A histidine sits at the center of this binding site, where all three helices of a 64-residue minibinder reach it. It belongs to the target, a putative bacterial DNA-binding protein of the Rrf2 family.

Target sequence: MRLTAFSDIALRVLLLMGGLPQGTMLSTQRIAEGVGAPYHHVAKTVARLRGMGLLCSQRGRAGGVALTAEGCGVSVGRVLRELEADTAIVECEADEAACPLNHGCRLRRALNSAREAFYRELDGVTVTDLVNPRQVGPIAVQLGLRPPAGGTAPGEGAAGVTPVTRTGGGPDSTAH

Starting binder: NGFDAFDYLMDRYQKRPRVRRAMDEIQRRHAEIGDSLSDEELEELLRKGAEILEKVVEKDDADQ

This is the structural model for those sequences.
């Protein structure tokens, strides 16, 4: 089973936006650069995710696209189930006349059950669960944004001598 | 719809240099205004982009 290009790009958009500071606004073009996909694919994806309430947009010079609180907490399984709803796993689902064995097909039912099990496995997984600052940080720098705090880029800490190696207030480096 | 039409042309013809340059130009122009469009306006913009790209493909075919 393979996700559509549309769903794959949609998950990449949610992952990118979820790894940025809350409320970060990006143009659709900047999102496309960040996920490595053509502008037109990303533009359609953003429009769909906005229609689902997972992204929001603002017009104007300071505007762009941002992840909503709903988007941060959305289940990956629910997103995929929604985005893949019109995708047939077998030809006879798309066109009932395509298969003479269409009536009472046990194979079709088994395959659809397996597809639902795939989505069900992801129902407990949110966008927030999948965000990895080490993965998103370099992309944020590429886009000219400040990297997430958990993945400090060498650029701002490049004076670099201020890690926790100074122990005046902290007795050792294993503090919790 | 306009996304499907553009996507089809892109998948089929993106390796042709003239077509790729036209795709990049169309996408650059759409990116300048796309965030200010409604969903309906965006769909129409994509459809018009696909029409332009089809003509570029036809011209490229005629020149081959």
């Amino acid at each position: 089973m393979r996700l559509t290009a549309f769903s794959d790009i949609a998950l990449r958009v949610l992952l990118l936006m979820g790894g940025l500071p809350q409320g970060t606004m990006l143009s659709t073009q900047r999102i496309a650069e960040g996920v490595g996909a053509p502008y037109h694919h990303v533009a359609k994806t953003v429009a769909r995710l906005r229609g689902m309430g997972l992204l929001c947009s603002q017009r104007g010079r300071a505007g762009g696209v941002a992840l909503t609180a709903e988007g941060c907490g959305v289940s990956v399984g629910r997103v995929l189930r929604e985005l893949e709803a019109d995708t047939a796993i077998v030809e006879c689902e798309a066109d009932e006349a395509a298969c003479p064995l269409n009536h009472g097909c046990r194979l079709r039912r088994a395959l659809n059950s397996a597809r639902e099990a795939f989505y069900r496995e992801l129902d407990g997984v949110t966008v927030t669960d999948l965000v990895n600052p080490r993965q998103v940080g370099p992309i944020a720098v590429q886009l000219g944004l400040r990297p997430p705090a958990g993945g400090t880029a060498p650029g701002e800490g490049a004076a670099g001598v201020t890690p926790v190696t100074r122990t005046g207030g902290g007795p050792d480096s294993t503090a919790h | 719809n306009g996304f499907d039409a553009f996507d089809y042309l892109m998948d089929r013809y993106q390796k042709r240099p003239r077509v790729r340059r036209a795709m990049d130009e169309i996408q650059r122009r759409h990116a300048e205004i796309g965030d200010s469009l409604s969903d309906e306006e965006l769909e129409e913009l994509l459809r018009k982009g696909a029409e332009i790209l089809e003509k570029v493909v036809e011209k490229d075919d005629a020149d081959q």

That histidine is the target's H40, and the binder's F6, Q27, H30 and L46 gather around it. Nearby on the target are P38, Y39 and H41, followed by the positively charged K44 and R50. Every structure and outcome here comes from computation, and none has been measured. Each variant is built on and compared with the baseline, the best design so far.

Would M23A/L46F be likely to loosen the binder's hold on the target?

Result: Unlikely; the hold is predicted to tighten greatly, and this becomes the baseline. On the binder's third helix, L46 touches only the target's H40, whereas F46 also reaches Y39 and A43. Position 23, on the second helix, makes no lasting target contact before or after. The broader aromatic side chain is a plausible source of the gain, but this variant cannot separate the swaps.

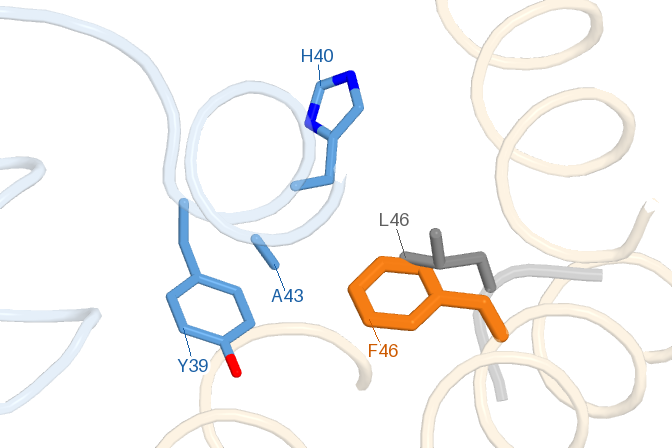
L46F beside the target's Y39, H40 and A43, with the old side chain in gray, the new one in orange and target residues in blue. Dashes in these pictures mark polar contacts in a single prediction; only those that persist from model to model count as bonds in the text.

Is D4P/F6H likely to make the binder stickier?

Result: No, it is predicted to be less sticky. Both swaps lie in the first helix. Proline gives up the salt bridge from D4 to the target's K44, while H6 still rests against H40. The binder shifts, gaining contacts elsewhere but pulling its F3 and D7 away from K44. The lost charge, proline's rigid backbone or the more polar ring could each contribute.

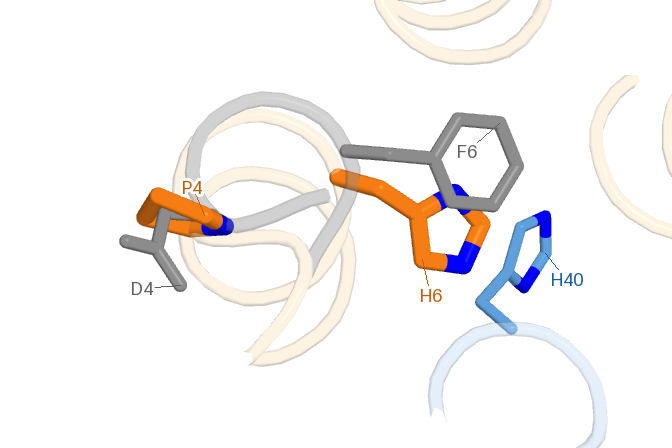
D4P/F6H near the target's H40, with the old binder laid onto the new pose.

True or false: M10Q/H30Y is predicted to bind less tightly than the baseline.

Result: True, and by a wide margin. In the baseline, M10 lies against the target's H40, and the binder's H30 against Y39. The variant cannot be placed reliably on the target, so there are no new contacts to show which swap is responsible.

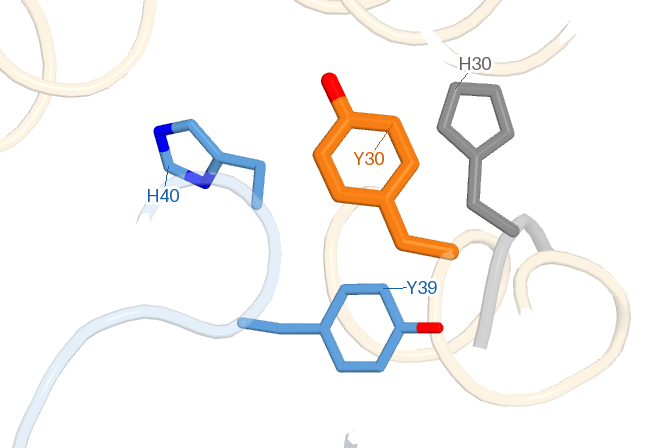
H30Y with the target's Y39 and H40.

If you were ordering D7Y, should you expect better or worse binding than the baseline?

Result: Worse; predicted binding drops sharply. The binder's D7 forms a hydrogen bond with the target's H41 and a salt bridge with K44. With tyrosine, no dependable bound arrangement emerges. A bulky, neutral ring is probably a poor substitute for a small acid facing a lysine.

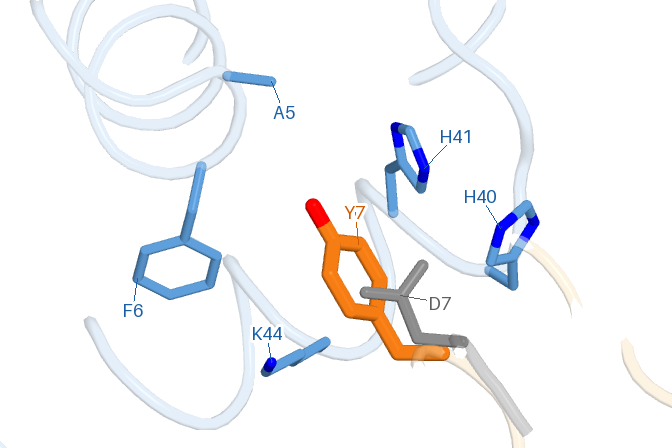
D7Y among the target's A5, F6, H40, H41 and K44.

Is A31D predicted to strengthen or weaken binding?

Result: It is predicted to weaken it greatly. A31, on the second helix, tucks its methyl group against the target's Q29 and Y39. With aspartate, the binder's placement becomes uncertain, perhaps because a charge is costly to bury in this neutral spot.

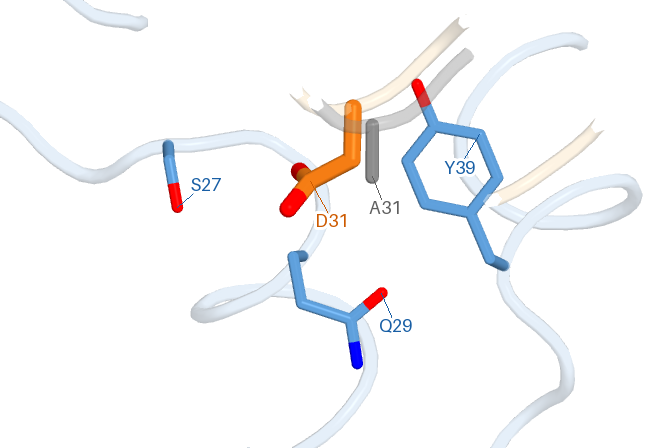
A31D beside the target's S27, Q29 and Y39.

Would S36W be likely to compromise the binder's hold?

Result: Yes, the predicted hold weakens. Position 36, at the end of the second helix, makes a hydrogen bond to the target's R59 through its backbone. Tryptophan keeps that bond and adds contact with G60, so the contacts do not explain the loss.

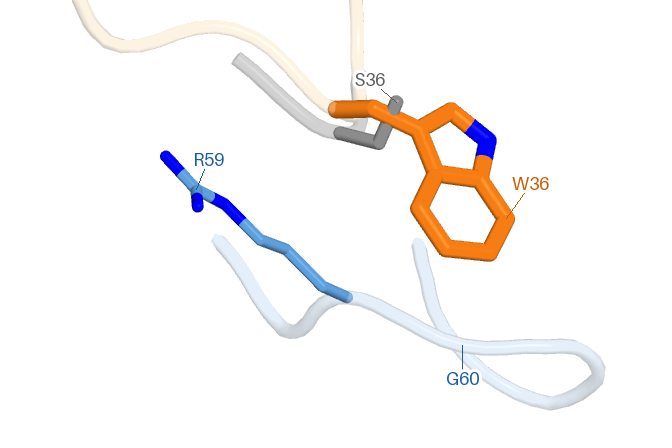
S36W next to the target's R59 and G60.

Is A31L likely to make the binder stickier?

Result: No, it is expected to be less sticky. Like alanine, leucine touches the target's Q29 and Y39. One helical turn away, however, the binder's Q27 loses its packing against Y39 and H40 and its hydrogen bond to the H40 backbone. The larger side chain may be propping the helix away from the target.

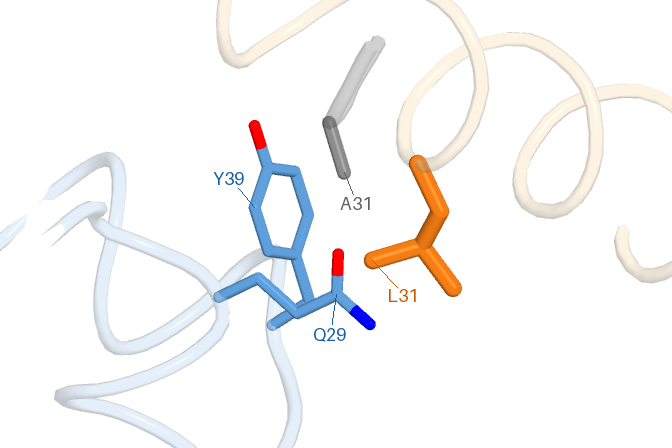
A31L with the target's Q29 and Y39.

True or false: A31W is predicted to bind less tightly than the baseline.

Result: True, modelled binding is weaker. Tryptophan meets the same target residues as alanine, Q29 and Y39, so the contacts offer no clear cause. Taken with aspartate and leucine, it suggests that this position suits a small, uncharged side chain.

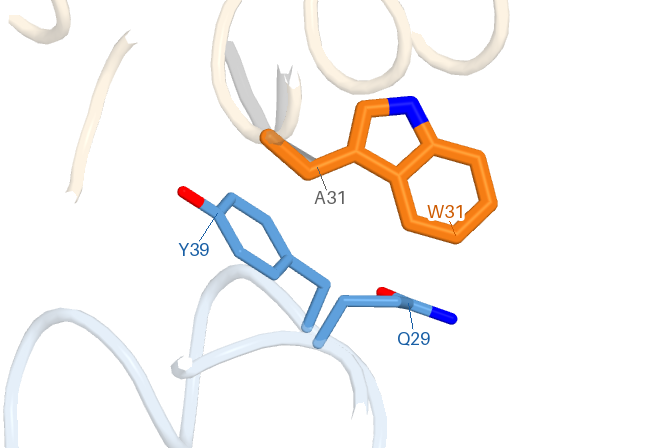
A31W with the target's Q29 and Y39.

Suppose you are considering F6N: should it bind better or worse than the baseline?

Result: Worse; computed binding falls steeply. The ring of the binder's F6 lies against the target's H40, and with asparagine the binder finds no convincing position. Histidine, also more polar than phenylalanine, was part of an earlier losing pair, which is consistent with a preference for a nonpolar ring here.

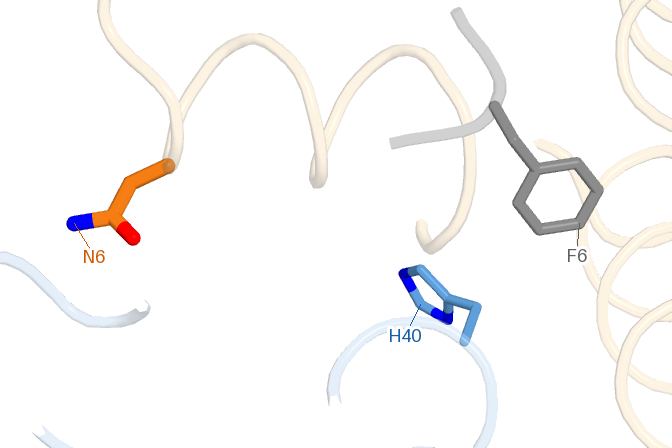
F6N near the target's H40, with the variant laid onto the earlier design's pose.

Is M10N predicted to strengthen or weaken binding?

Result: It is predicted to weaken it. Methionine reaches from the first helix to the target's H40, while the shorter, polar asparagine makes no consistent contact. The binder shifts: its D4 and D7 settle against H40, but F3 leaves the target's K44 and A47, and D7 loses its salt bridge. Position 10 may need length and nonpolar surface to keep this helix seated.

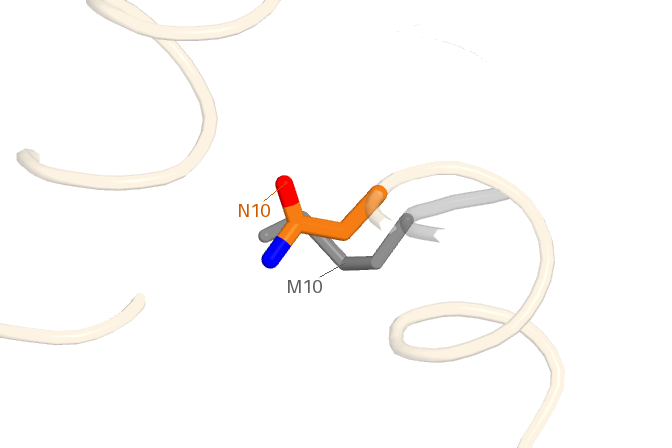
M10N, with the old binder laid onto the new pose and no target residue close enough to draw.

Would M10W be likely to loosen the binder's hold?

Result: Unlikely; the predicted hold tightens, and M10W joins M23A/L46F in the baseline. Where methionine touches only the target's H40, tryptophan covers P38 as well. Aromatic rings tend to sit well against both proline and histidine, which probably explains the gain.

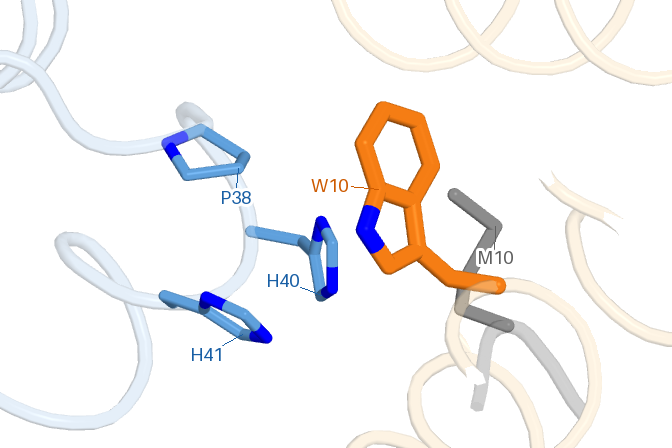
M10W beside the target's P38, H40 and H41.

Is Q27D likely to make the binder stickier?

Result: Yes, it is predicted to be stickier, and the swap is carried into the baseline. From the second helix, aspartate does what glutamine does: it nestles against the target's Y39 and H40 and forms hydrogen bonds to their backbone and to the H40 side chain. Elsewhere, the binder's D7 loses a hydrogen bond to H40 and its F46 loses touch with A43, so the contacts alone do not account for the gain. One possibility is that a short, negatively charged side chain better suits the free backbone NH groups at the start of a target helix.

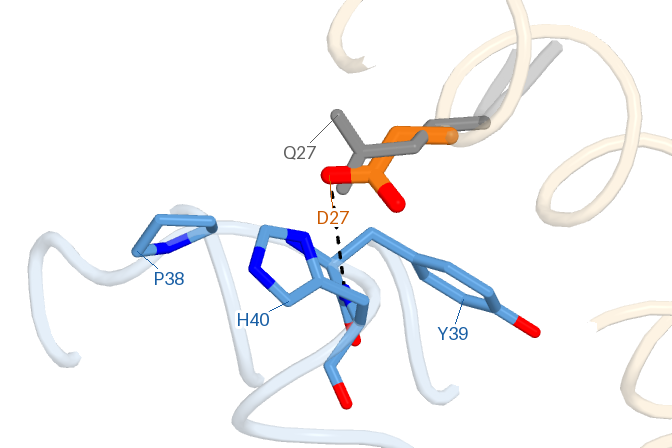
Q27D with the target's P38, Y39 and H40.

True or false: D7E is predicted to bind less tightly than the baseline.

Result: False; predicted binding is roughly equal, and the baseline keeps D7. Glutamate preserves the hydrogen bond to the target's H41 and the salt bridge to K44, adding some packing against H41. Set beside the tyrosine result, this suggests that the acidic group matters more than its exact reach.

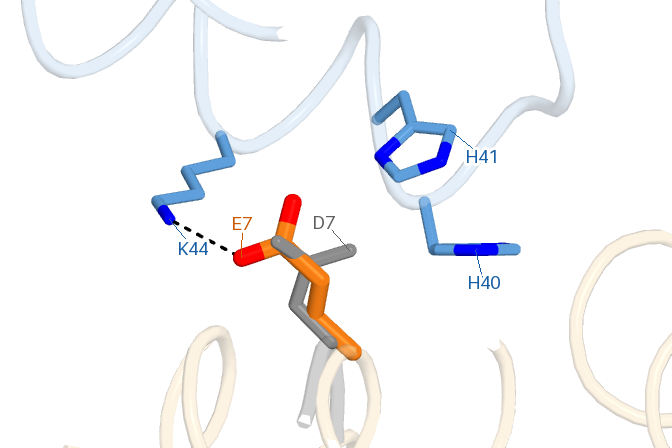
D7E beside the target's H40, H41 and K44.

If you were ordering F46L, should you expect better or worse binding than the baseline?

Result: Worse; predicted binding drops. Phenylalanine lies against the target's Y39 and H40, while the restored leucine only grazes H40. The binder's F3 also loses contact with the target's A43. Because A23 stays in place, this reversal isolates position 46 and supports the idea that the ring contributed to the M23A/L46F gain.

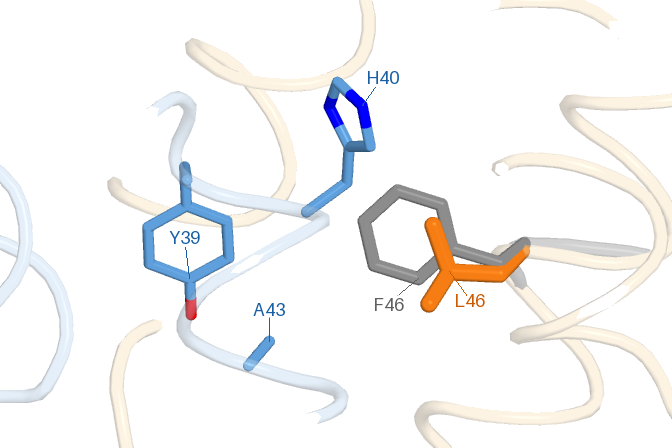
F46L with the target's Y39, H40 and A43.

Is D27W predicted to strengthen or weaken binding?

Result: It is predicted to weaken it greatly. Tryptophan still touches the target's Y39 and H40 but makes none of aspartate's hydrogen bonds. The binder's first helix suffers too, as F3 leaves the target's A43 and A47 and D4 loses its salt bridge to K44. Glutamine and aspartate both offer an oxygen to accept hydrogen bonds, and that seems to be the main job here.

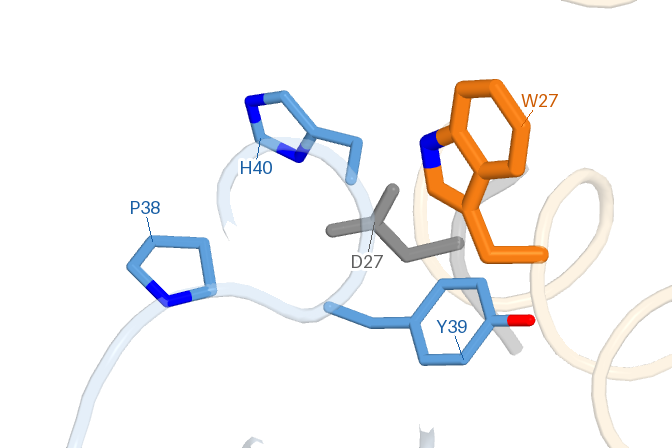
D27W beside the target's P38, Y39 and H40.

Would D4K/A31L be likely to compromise the binder's hold?

Result: Yes, the predicted hold is far weaker. In the baseline, D4 pairs with the target's K44 and A31 fits against Q29 and Y39, but the variant yields no trustworthy complex to compare. Lysine would set one positive charge near another, and A31L alone already hurt an earlier baseline. Both may contribute, though their shares are unknown.

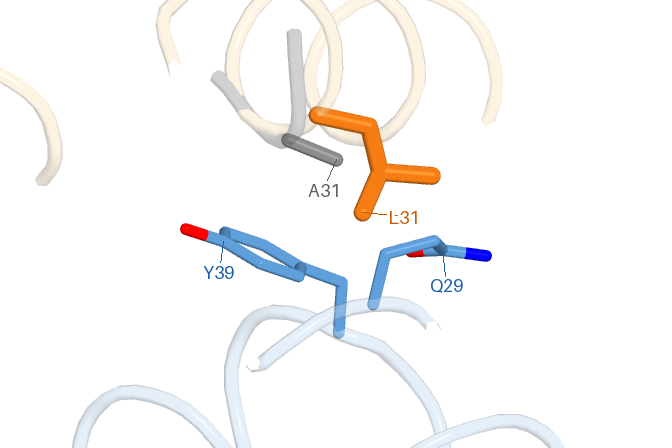
A31L near the target's Q29 and Y39, with the variant laid onto the earlier design's pose.

The best design overall is M10W/M23A/Q27D/L46F. Its interface is modelled with confidence, and it is predicted to bind far better than the starting binder.

Final sequence: NGFDAFDYLWDRYQKRPRVRRAADEIDRRHAEIGDSLSDEELEELFRKGAEILEKVVEKDDADQ

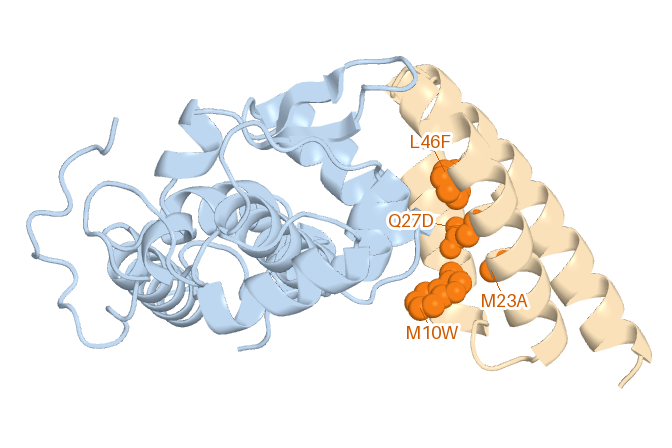
The whole final complex, with the target in pale blue, the binder in pale orange and the side chains that differ from the start as orange spheres.

Against this target, the predictions favor a binder that surrounds H40 and its neighbors with aromatic rings. Phenylalanine at binder position 6 meets H40, tryptophan at 10 spans P38, H40 and H41, and phenylalanine at 46 covers Y39 and H40. Position 27 calls for a hydrogen-bond acceptor facing the backbone of Y39 and H40, with aspartate the best of those tried. Position 31 does best as alanine.

Around that core, the predictions favor acids facing the target's positive charges. Aspartate or glutamate at binder position 7 serves H41 and K44, and D4 probably helps at K44, although it was never changed alone. The binder's F3, D35 and D39 extend the interface to the target's A47, T28 and R50, respectively, but no swap tests them. The changes to avoid are short polar side chains at 6 or 10, bulky rings at 7, 27 or 36, a return to leucine at 46, and extra bulk or negative charge at 31.